The starting design is a 68-residue helical minibinder that rests its N-terminal loop and first helix against a DUF5675 family protein from Fibrobacter. All structures here are computed, and every verdict on binding comes from a prediction about the interface, not from a measurement.

Target sequence: MKFKRIHINIERKIFLPDRTIGWMKISREYLDTDLKTWRSREYDPQGHFVCYTMEPTVRTGPKVPGKTAIPAGTYQCIITHSKRFQRPLPLILNVPGFAGVRIHGGNRPEDTQGCILAAFKHDEKSNIIYQNATSKVIEYMTEDYNEATLTIINKR

Starting binder: MKIQLLTEEQVADLERLLRLVAELARRPDEEAKRELREIVRRAREQGASAGQVEALREKAAAVLGEEV

Here is the predicted structure of the unmutated complex.
């Protein structure tokens, strides 16, 4: 198995006035060169749970810069150098009306700035997330990586 | 295995490629096809990693109905 394709799936589950909390699952595929077809490496075709996410609130009206979750849908995702964070981070491509949307660390709505925060733990009482999971997401994206997609679904 | 980090120009090319693929999936457009072929050619010449180039070629080939 030579090439890897990964699918990052965020299911937005908690919708609050200032934040959206979701679950990130990751599934992986490899290209079977003998069959010329993509094959899954997961028991669950939607992938396994990796971490929680926090985004700005989902809006149906006008975008509020830095405080609006990106549209649900499917995007391509790559790793590029972030000048702001001075490290490689995931970058989400071709987001309508948004630029520079990344997955990075943070705990609170103020930390999002329009991006997606990733953390291993979620405090259900305060709806804060913690234990930065960004490096784990990057690890999945760098394991013989050819392609990564990000799919975001509103699961009310 | 390490991911080669793309330049800002290469990221812009990738975003443009993805938009062209989406447009061509909806309807044919000869100028879009020409631009798509050029982006793939440029990616090869600029030393994009073999995996990234192959992913770009696969997407382009699918909508062009041809090898690229």

In the binder's opening loop, M1 lies against target D144, I3 against target I79 and T142, and L5 along the target strand at I79, T80 and H81. From helix 1, binder V11, L14 and L18 cover a patch formed by target Q76, I78 and L93, while binder E15 and R19 hydrogen-bond to target N94. From helix 3, binder K59 makes a salt bridge with target E147. All mutations are in the binder, and each trial starts from the best design so far.

Trial 1 is V11→E/L18→T, in helix 1. V11 touches target I78, and L18 touches target Q76 and L93. Together the mutations shift predicted binding sharply for the worse, and no reliable pose emerges. A charge beside an isoleucine and a shorter, polar side chain in place of leucine both probably suit this greasy patch poorly, though we cannot divide the blame.

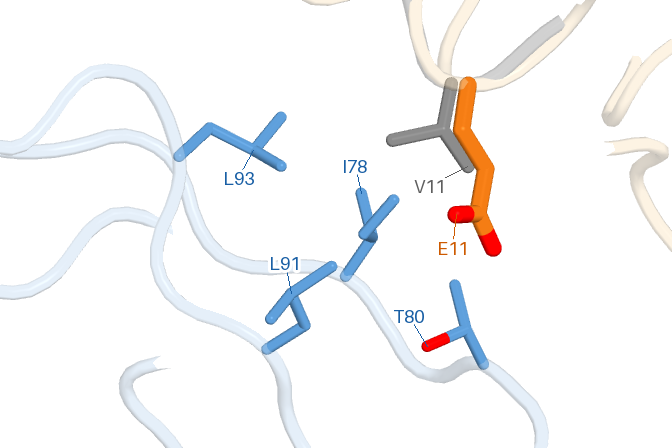
V11→E overlaid on the earlier pose near target I78, T80, L91 and L93, with the old side chain gray, the new one orange and target residues blue. Each close-up shows one of several predicted models, with close polar atoms joined by dashes; the discussion ignores those that don't recur across predictions.

Trial 2 is E15→D/R19→L. E15 packs on target L93 and N94 and exchanges hydrogen bonds with N94, involving the backbones of both residues; R19 also bonds to N94 and leans on it. This variant is predicted to bind far less tightly, and its placement is uncertain. Aspartate keeps the charge but has less reach, and leucine's side chain cannot hydrogen-bond, so either could loosen the hold on N94.

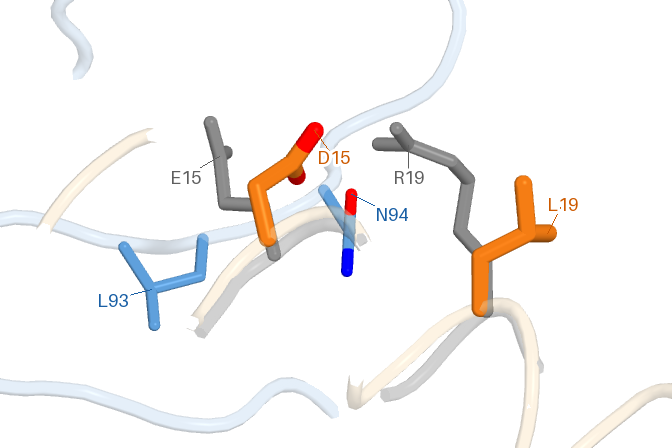
E15→D and R19→L overlaid on the earlier pose beside target L93 and N94.

Trial 3, V11→G/L14→Q, changes two residues that touch target I78, with L14 also reaching target L93. Against the best design so far, its computed binding is judged much worse. It finds no dependable pose. The likely cost is lost nonpolar surface, and glycine may also weaken the helix.

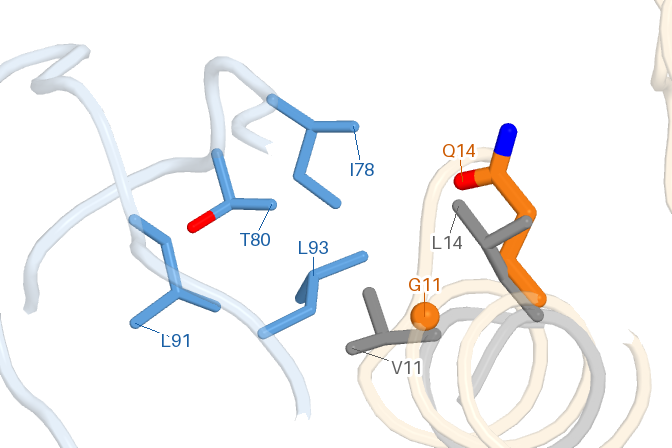
L14→Q and V11→G overlaid on the earlier pose near target I78, T80, L91 and L93.

Trial 4, K59→E, reverses the charge of the helix 3 residue paired with target E147. The binder is expected to bind about as before. E59 has no lasting contact with the target, while binder M1 picks up target T142. The salt bridge seems to be worth little here, as is common for ion pairs exposed to water. We keep the starting design.

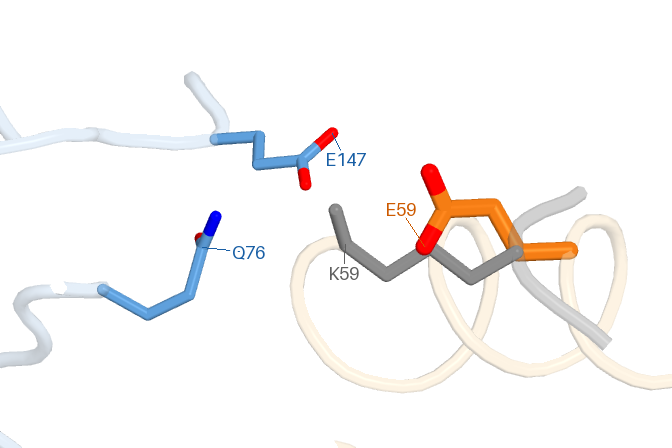
K59→E with target Q76 and E147.

Trial 5 is E15→S/L18→T, replacing a partner of target N94 and the leucine against target Q76 and L93. The prediction is a large loss in affinity, with no trustworthy pose. Both new side chains are shorter and may fall short of the target, but both positions have so far changed only in company.

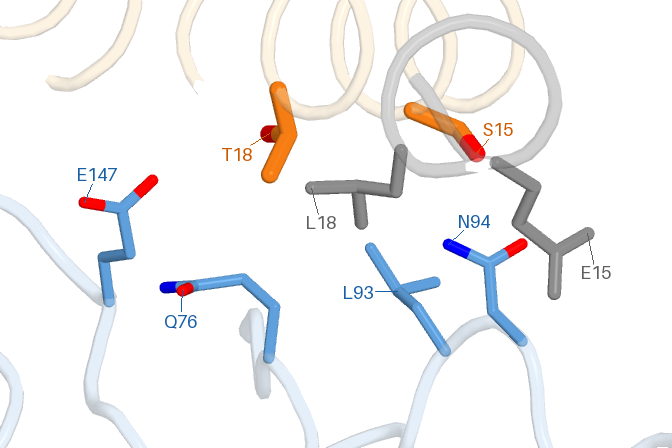
E15→S and L18→T with target Q76, L93, N94 and E147.

Trial 6 is M1→L/E45→A. M1 rests on target D144, and E45, in helix 2, makes no regular contact. The pair shifts predicted binding favorably. L1 now packs on target P88 and T142, while A45 stays out of the interface. Leucine may be more at home there than methionine was beside an aspartate, or alanine may steady helix 2; the trial does not separate them. Both mutations are carried forward.

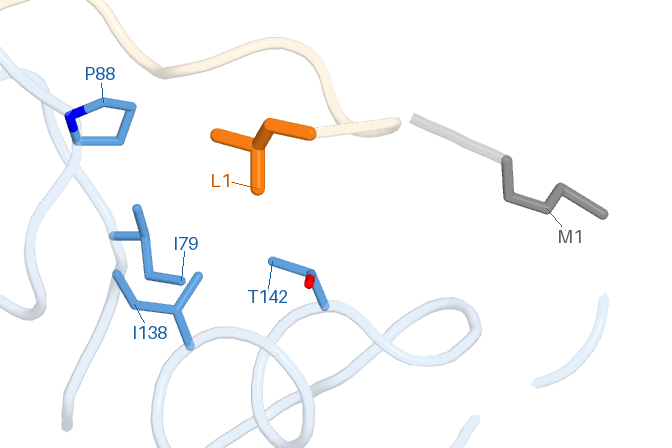
M1→L near target I79, P88, I138 and T142, with the old binder overlaid on the new pose.

Trial 7 is R19→N/Q52→F. R19 bonds to and packs on target N94, and Q52, in helix 3, only grazes target Y145. The variant is predicted to bind less tightly than the best design so far. N19 keeps a hydrogen bond to N94 but loses the packing, and F52 still only grazes Y145. The binder shifts, gaining contacts from its Q4, L18 and K59 to target N146, N94 and Q76, respectively. However, binder E15 loses part of its hold on N94, and a salt bridge from binder E8 to target K83 disappears. Those losses plausibly outweigh the gains.

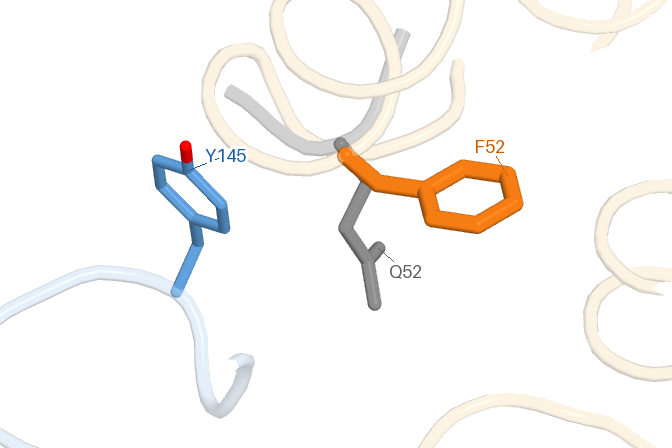
Q52→F beside target Y145.

Trial 8 is E15→Q/G51→E. E15 sits against target L93 and N94, and G51, in helix 3, lies just within reach of target F3 and Y145. Computed binding is judged far worse, and the binder cannot be placed with confidence. Glutamine has glutamate's length but differs in charge and hydrogen bonding, which may matter at N94. Equally, a glutamate may not fit where glycine sat.

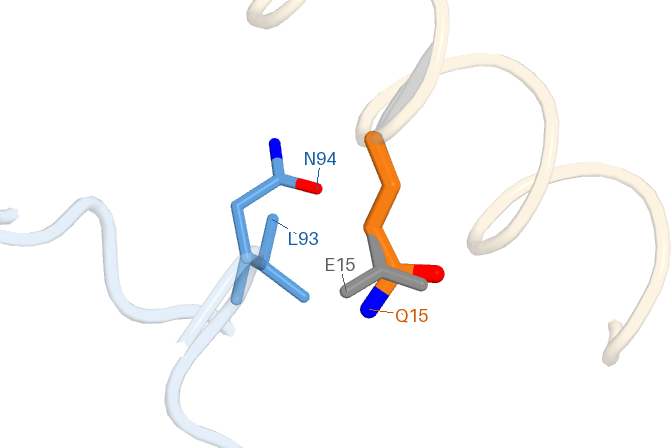
E15→Q overlaid on the earlier pose beside target L93 and N94.

Trial 9 is D29→S/L56→R, in a loop and in helix 3, where neither old residue touches the target consistently. With these mutations, the model expects the binder to bind more avidly. S29 remains out of contact, but R56 makes a salt bridge with target E147. The pose moves: binder I3 and S49 meet target Y145, and I3 makes a backbone hydrogen bond to target N146. Meanwhile binder L1 leaves target T142, the E8 bridge to target K83 lapses, and E15 loses its bond to the backbone of target N94. The long, positive arginine is the natural explanation, though it is not tested apart from the serine. We carry both forward.

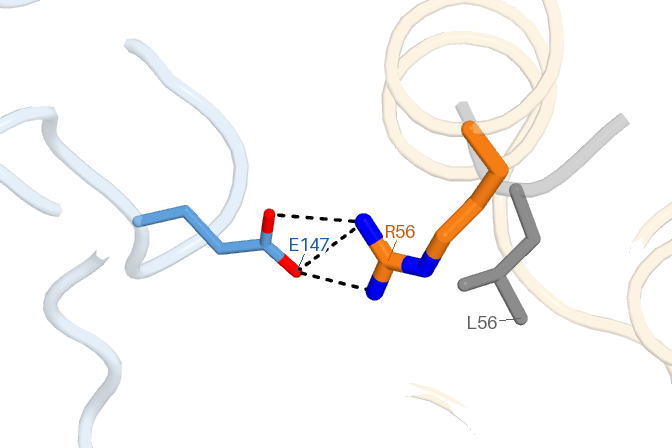
L56→R with target E147.

Trial 10, V53→I, adds one carbon to a helix 3 residue with no persistent target contact. The result is a predicted gain in affinity. I53 makes no lasting contact either, but the interface adjusts. Binder L14 settles on target I78, and E15 packs on target N94 and regains the bond to its backbone. Binder I3 gives up its bond to target N146, and V11 and L18 ease away from target I78 and L93, respectively. The effect is presumably indirect, perhaps through packing among the binder's helices. This becomes the best design so far.

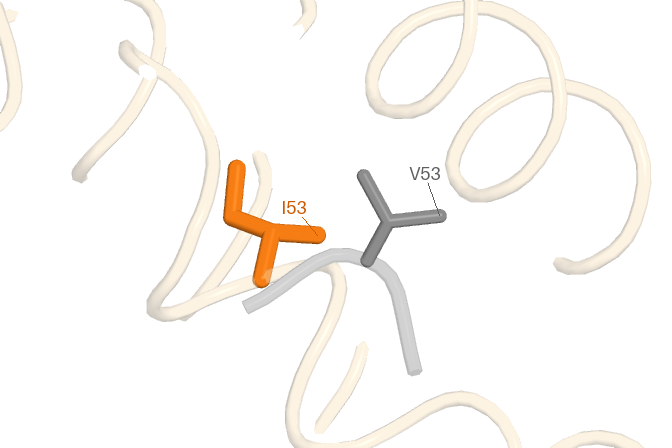
V53→I, with the old binder overlaid on the new pose and no target residue near enough to draw.

Trial 11, L6→I, changes a loop residue that only brushes target I78. It shifts predicted binding strongly in the unfavorable direction. Yet I6 packs on I78, so the contacts do not explain the result. Branching next to the backbone might strain the loop, but that is a guess.

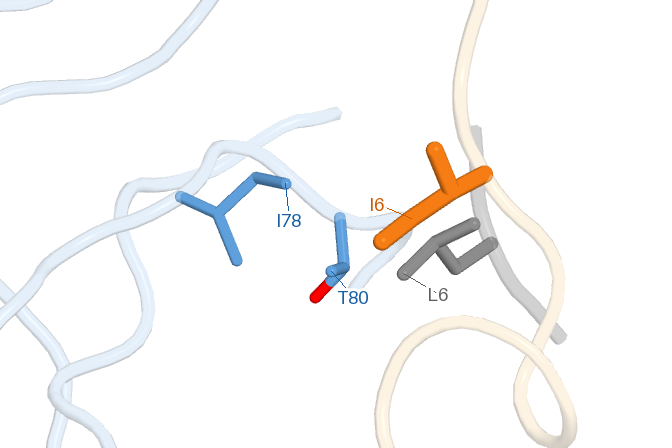
L6→I with target I78 and T80.

Trial 12 is L6→I/E15→S, at the residue brushing target I78 and the one bonded to target N94. This variant is predicted to bind much less tightly. In a shifted pose, I6 packs on target T80, and S15 keeps only a hydrogen bond to N94. Binder L1 gains target I79 and P88, and A55 gains target Y145, but L5, L14 and L18 lose target T80, L93 and Q76, respectively. Since L6→I alone is already costly, we learn little about the serine.

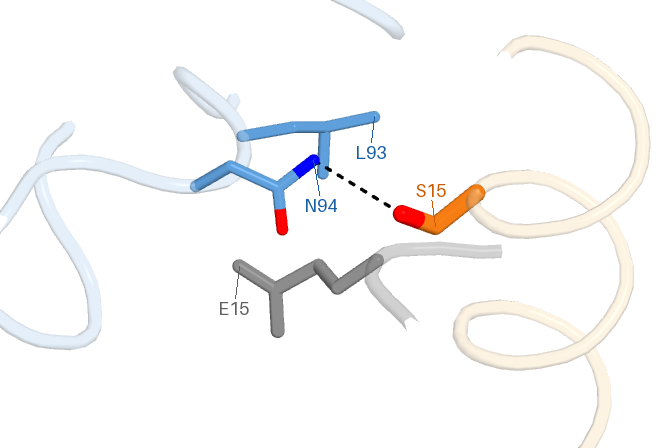
E15→S beside target L93 and N94.

Trial 13 is L5→P/E15→A. L5 now nestles among target I79, T80, H81 and P88, and E15 holds target L93 and N94. Modelled binding is judged far worse, with no credible pose. Proline constrains the loop and lacks leucine's reach, while alanine has no side-chain hydrogen bonds to offer, so two separate contact sites probably suffer at once.

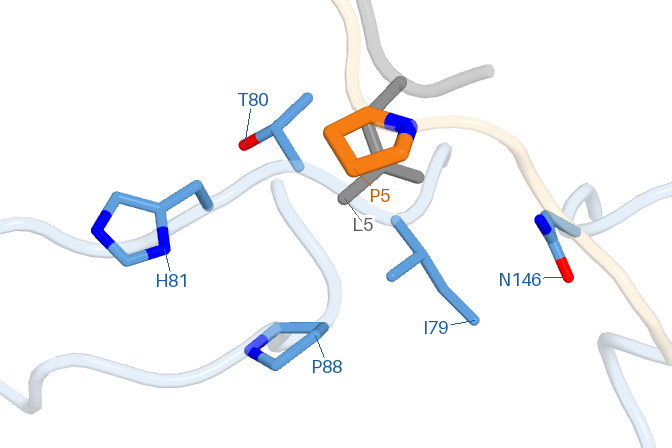
L5→P overlaid on the earlier pose near target I79, T80, H81, P88 and N146.

Trial 14, E15→Q/A43→G, changes the partner of target N94 along with a helix 2 alanine outside the interface. The binder is expected to bind far less avidly, and its position is unresolved. Glutamine at 15 has now fared badly with two different companions, which suggests that the carboxylate matters. Still, glycine could destabilize helix 2.

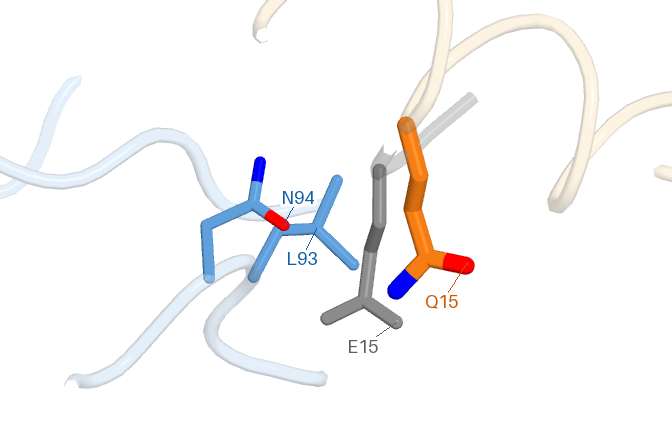
E15→Q with target L93 and N94.

Trial 15 is E8→S/E15→H, both in helix 1. In the best design so far, E8 is again paired with target K83, and E15 bonds to target N94. The calculation gives a large loss in affinity and no settled pose. Serine cannot make the salt bridge, and histidine's ring is unlikely to reproduce glutamate's bonding geometry. Either could be responsible.

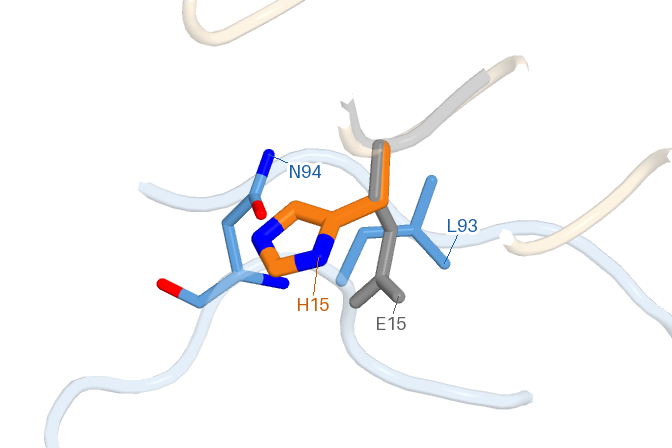
E15→H overlaid on the earlier pose beside target L93 and N94.

Trial 16 is V11→A/E15→M. V11 by now lies only lightly against target I78, T80, L91 and L93, while E15 packs on L93 and bonds to target N94. Predicted binding moves steeply downward, and no convincing pose appears. Methionine offers length without a carboxylate, hinting that packing alone is not enough at 15, although alanine may also leave a gap at 11.

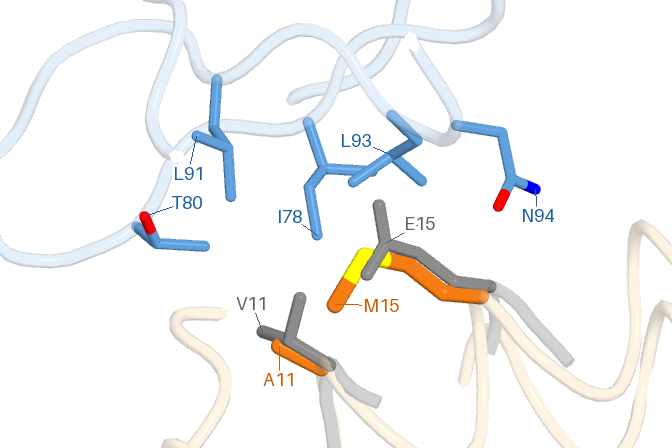
E15→M and V11→A overlaid on the earlier pose near target I78, T80, L91, L93 and N94.

Trial 17, L5→M/E8→L, replaces the leucine against target I79, T80, H81 and P88 and the glutamate paired with target K83. The variant is predicted to bind far less tightly. M5 keeps T80, H81 and P88 but loses I79, and L8 makes no lasting contact. As the pose shifts, binder R56 trades its salt bridge with target E147 for packing on it and hydrogen bonds to the backbone of target C77 and A148. Binder Q52 loses its packing on E147 and its bond to the backbone of target Y145. The lost ion pairs and the altered fit at 5 may all contribute.

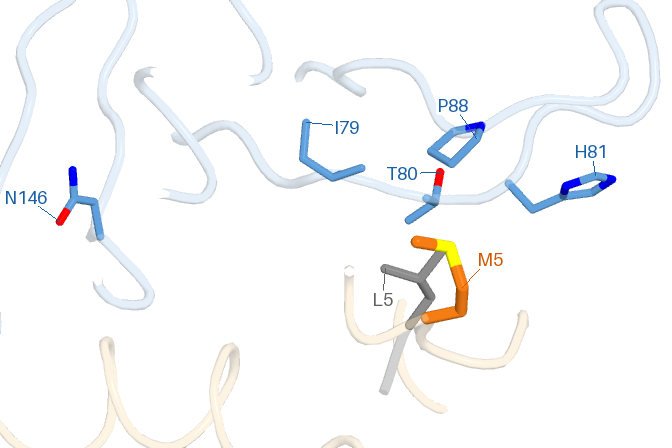
L5→M with target I79, T80, H81, P88 and N146.

Trial 18 is L6→F/R56→K. L6 skims target I78, and R56 pairs with target E147. Computed binding is judged much worse, and the pose is indeterminate. Lysine keeps the charge but lacks arginine's reach and forked hydrogen bonding. Phenylalanine may be too bulky at a position already sensitive to isoleucine, so the lysine need not be the cause.

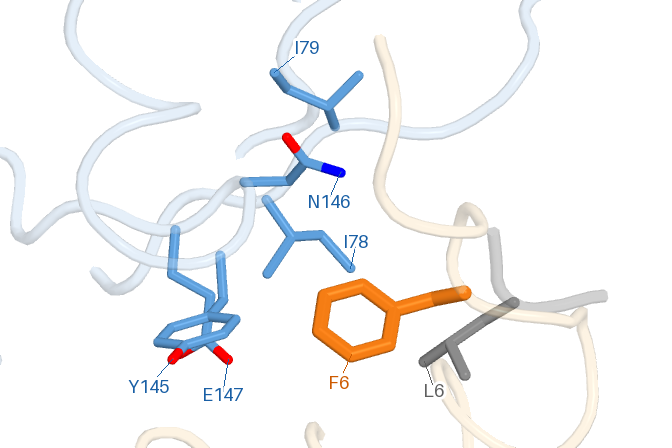
L6→F near target I78, I79, Y145, N146 and E147.

Trial 19, L5→Q, puts an amide in place of the leucine that packs on target I79, T80, H81 and P88. The model expects far less avid binding and offers no firm pose. With just one mutation, we can assign the effect to position 5. The site probably needs nonpolar packing, and the proline and methionine variants are consistent with a preference for leucine's shape as well.

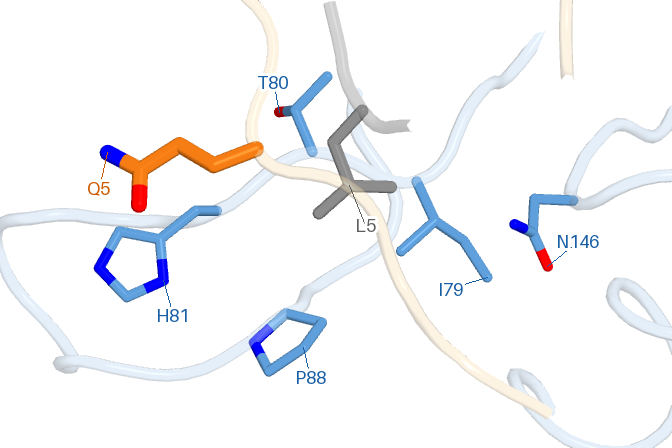
L5→Q overlaid on the earlier pose near target I79, T80, H81, P88 and N146.

The best design overall is the one from trial 10, carrying M1→L/D29→S/E45→A/V53→I/L56→R. It is predicted to bind far better than the start, and its interface is modelled with confidence.

Final binder: LKIQLLTEEQVADLERLLRLVAELARRPSEEAKRELREIVRRARAQGASAGQIEARREKAAAVLGEEV

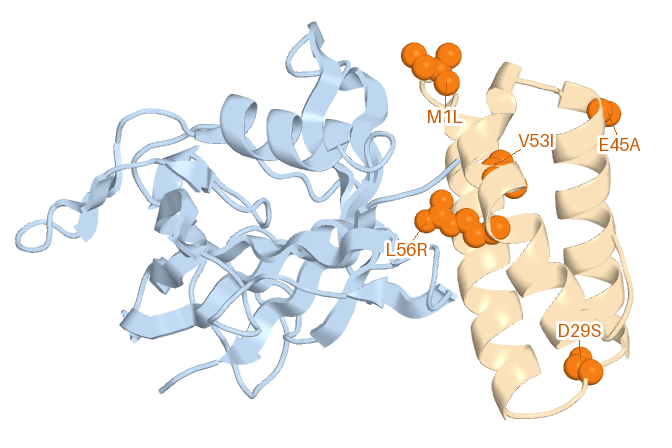
The whole final complex, with the target pale blue, the binder pale orange and the side chains that differ from the start as orange spheres.

What does this target want? The predictions favor a nonpolar center with polar contacts around it. In the binder's loop, they favor leucine at 5, against target I79, T80, H81 and P88, and leucine at 6; these have the most direct support, from single mutations. In helix 1 they favor valine at 11 and leucines at 14 and 18, along the surface formed by target Q76, I78 and L93.

For the polar contacts, they favor binder E15 and R19 at target N94, and binder E8 opposite target K83. Every variant lacking E15 is predicted to bind far worse, although each carries a second mutation. In helix 3, the favored arrangement has R56 and Q52 meeting target E147, with Q52 and the loop's I3 also reaching target Y145, and isoleucine at 53 helping indirectly. The charge at 59 seems to matter little, at least in the starting design.

The predictions argue against polar or very small side chains on the nonpolar patch, against replacing E15 even with a close relative, and against reshaping the loop at 5 and 6, even when the new residue appears to add a contact.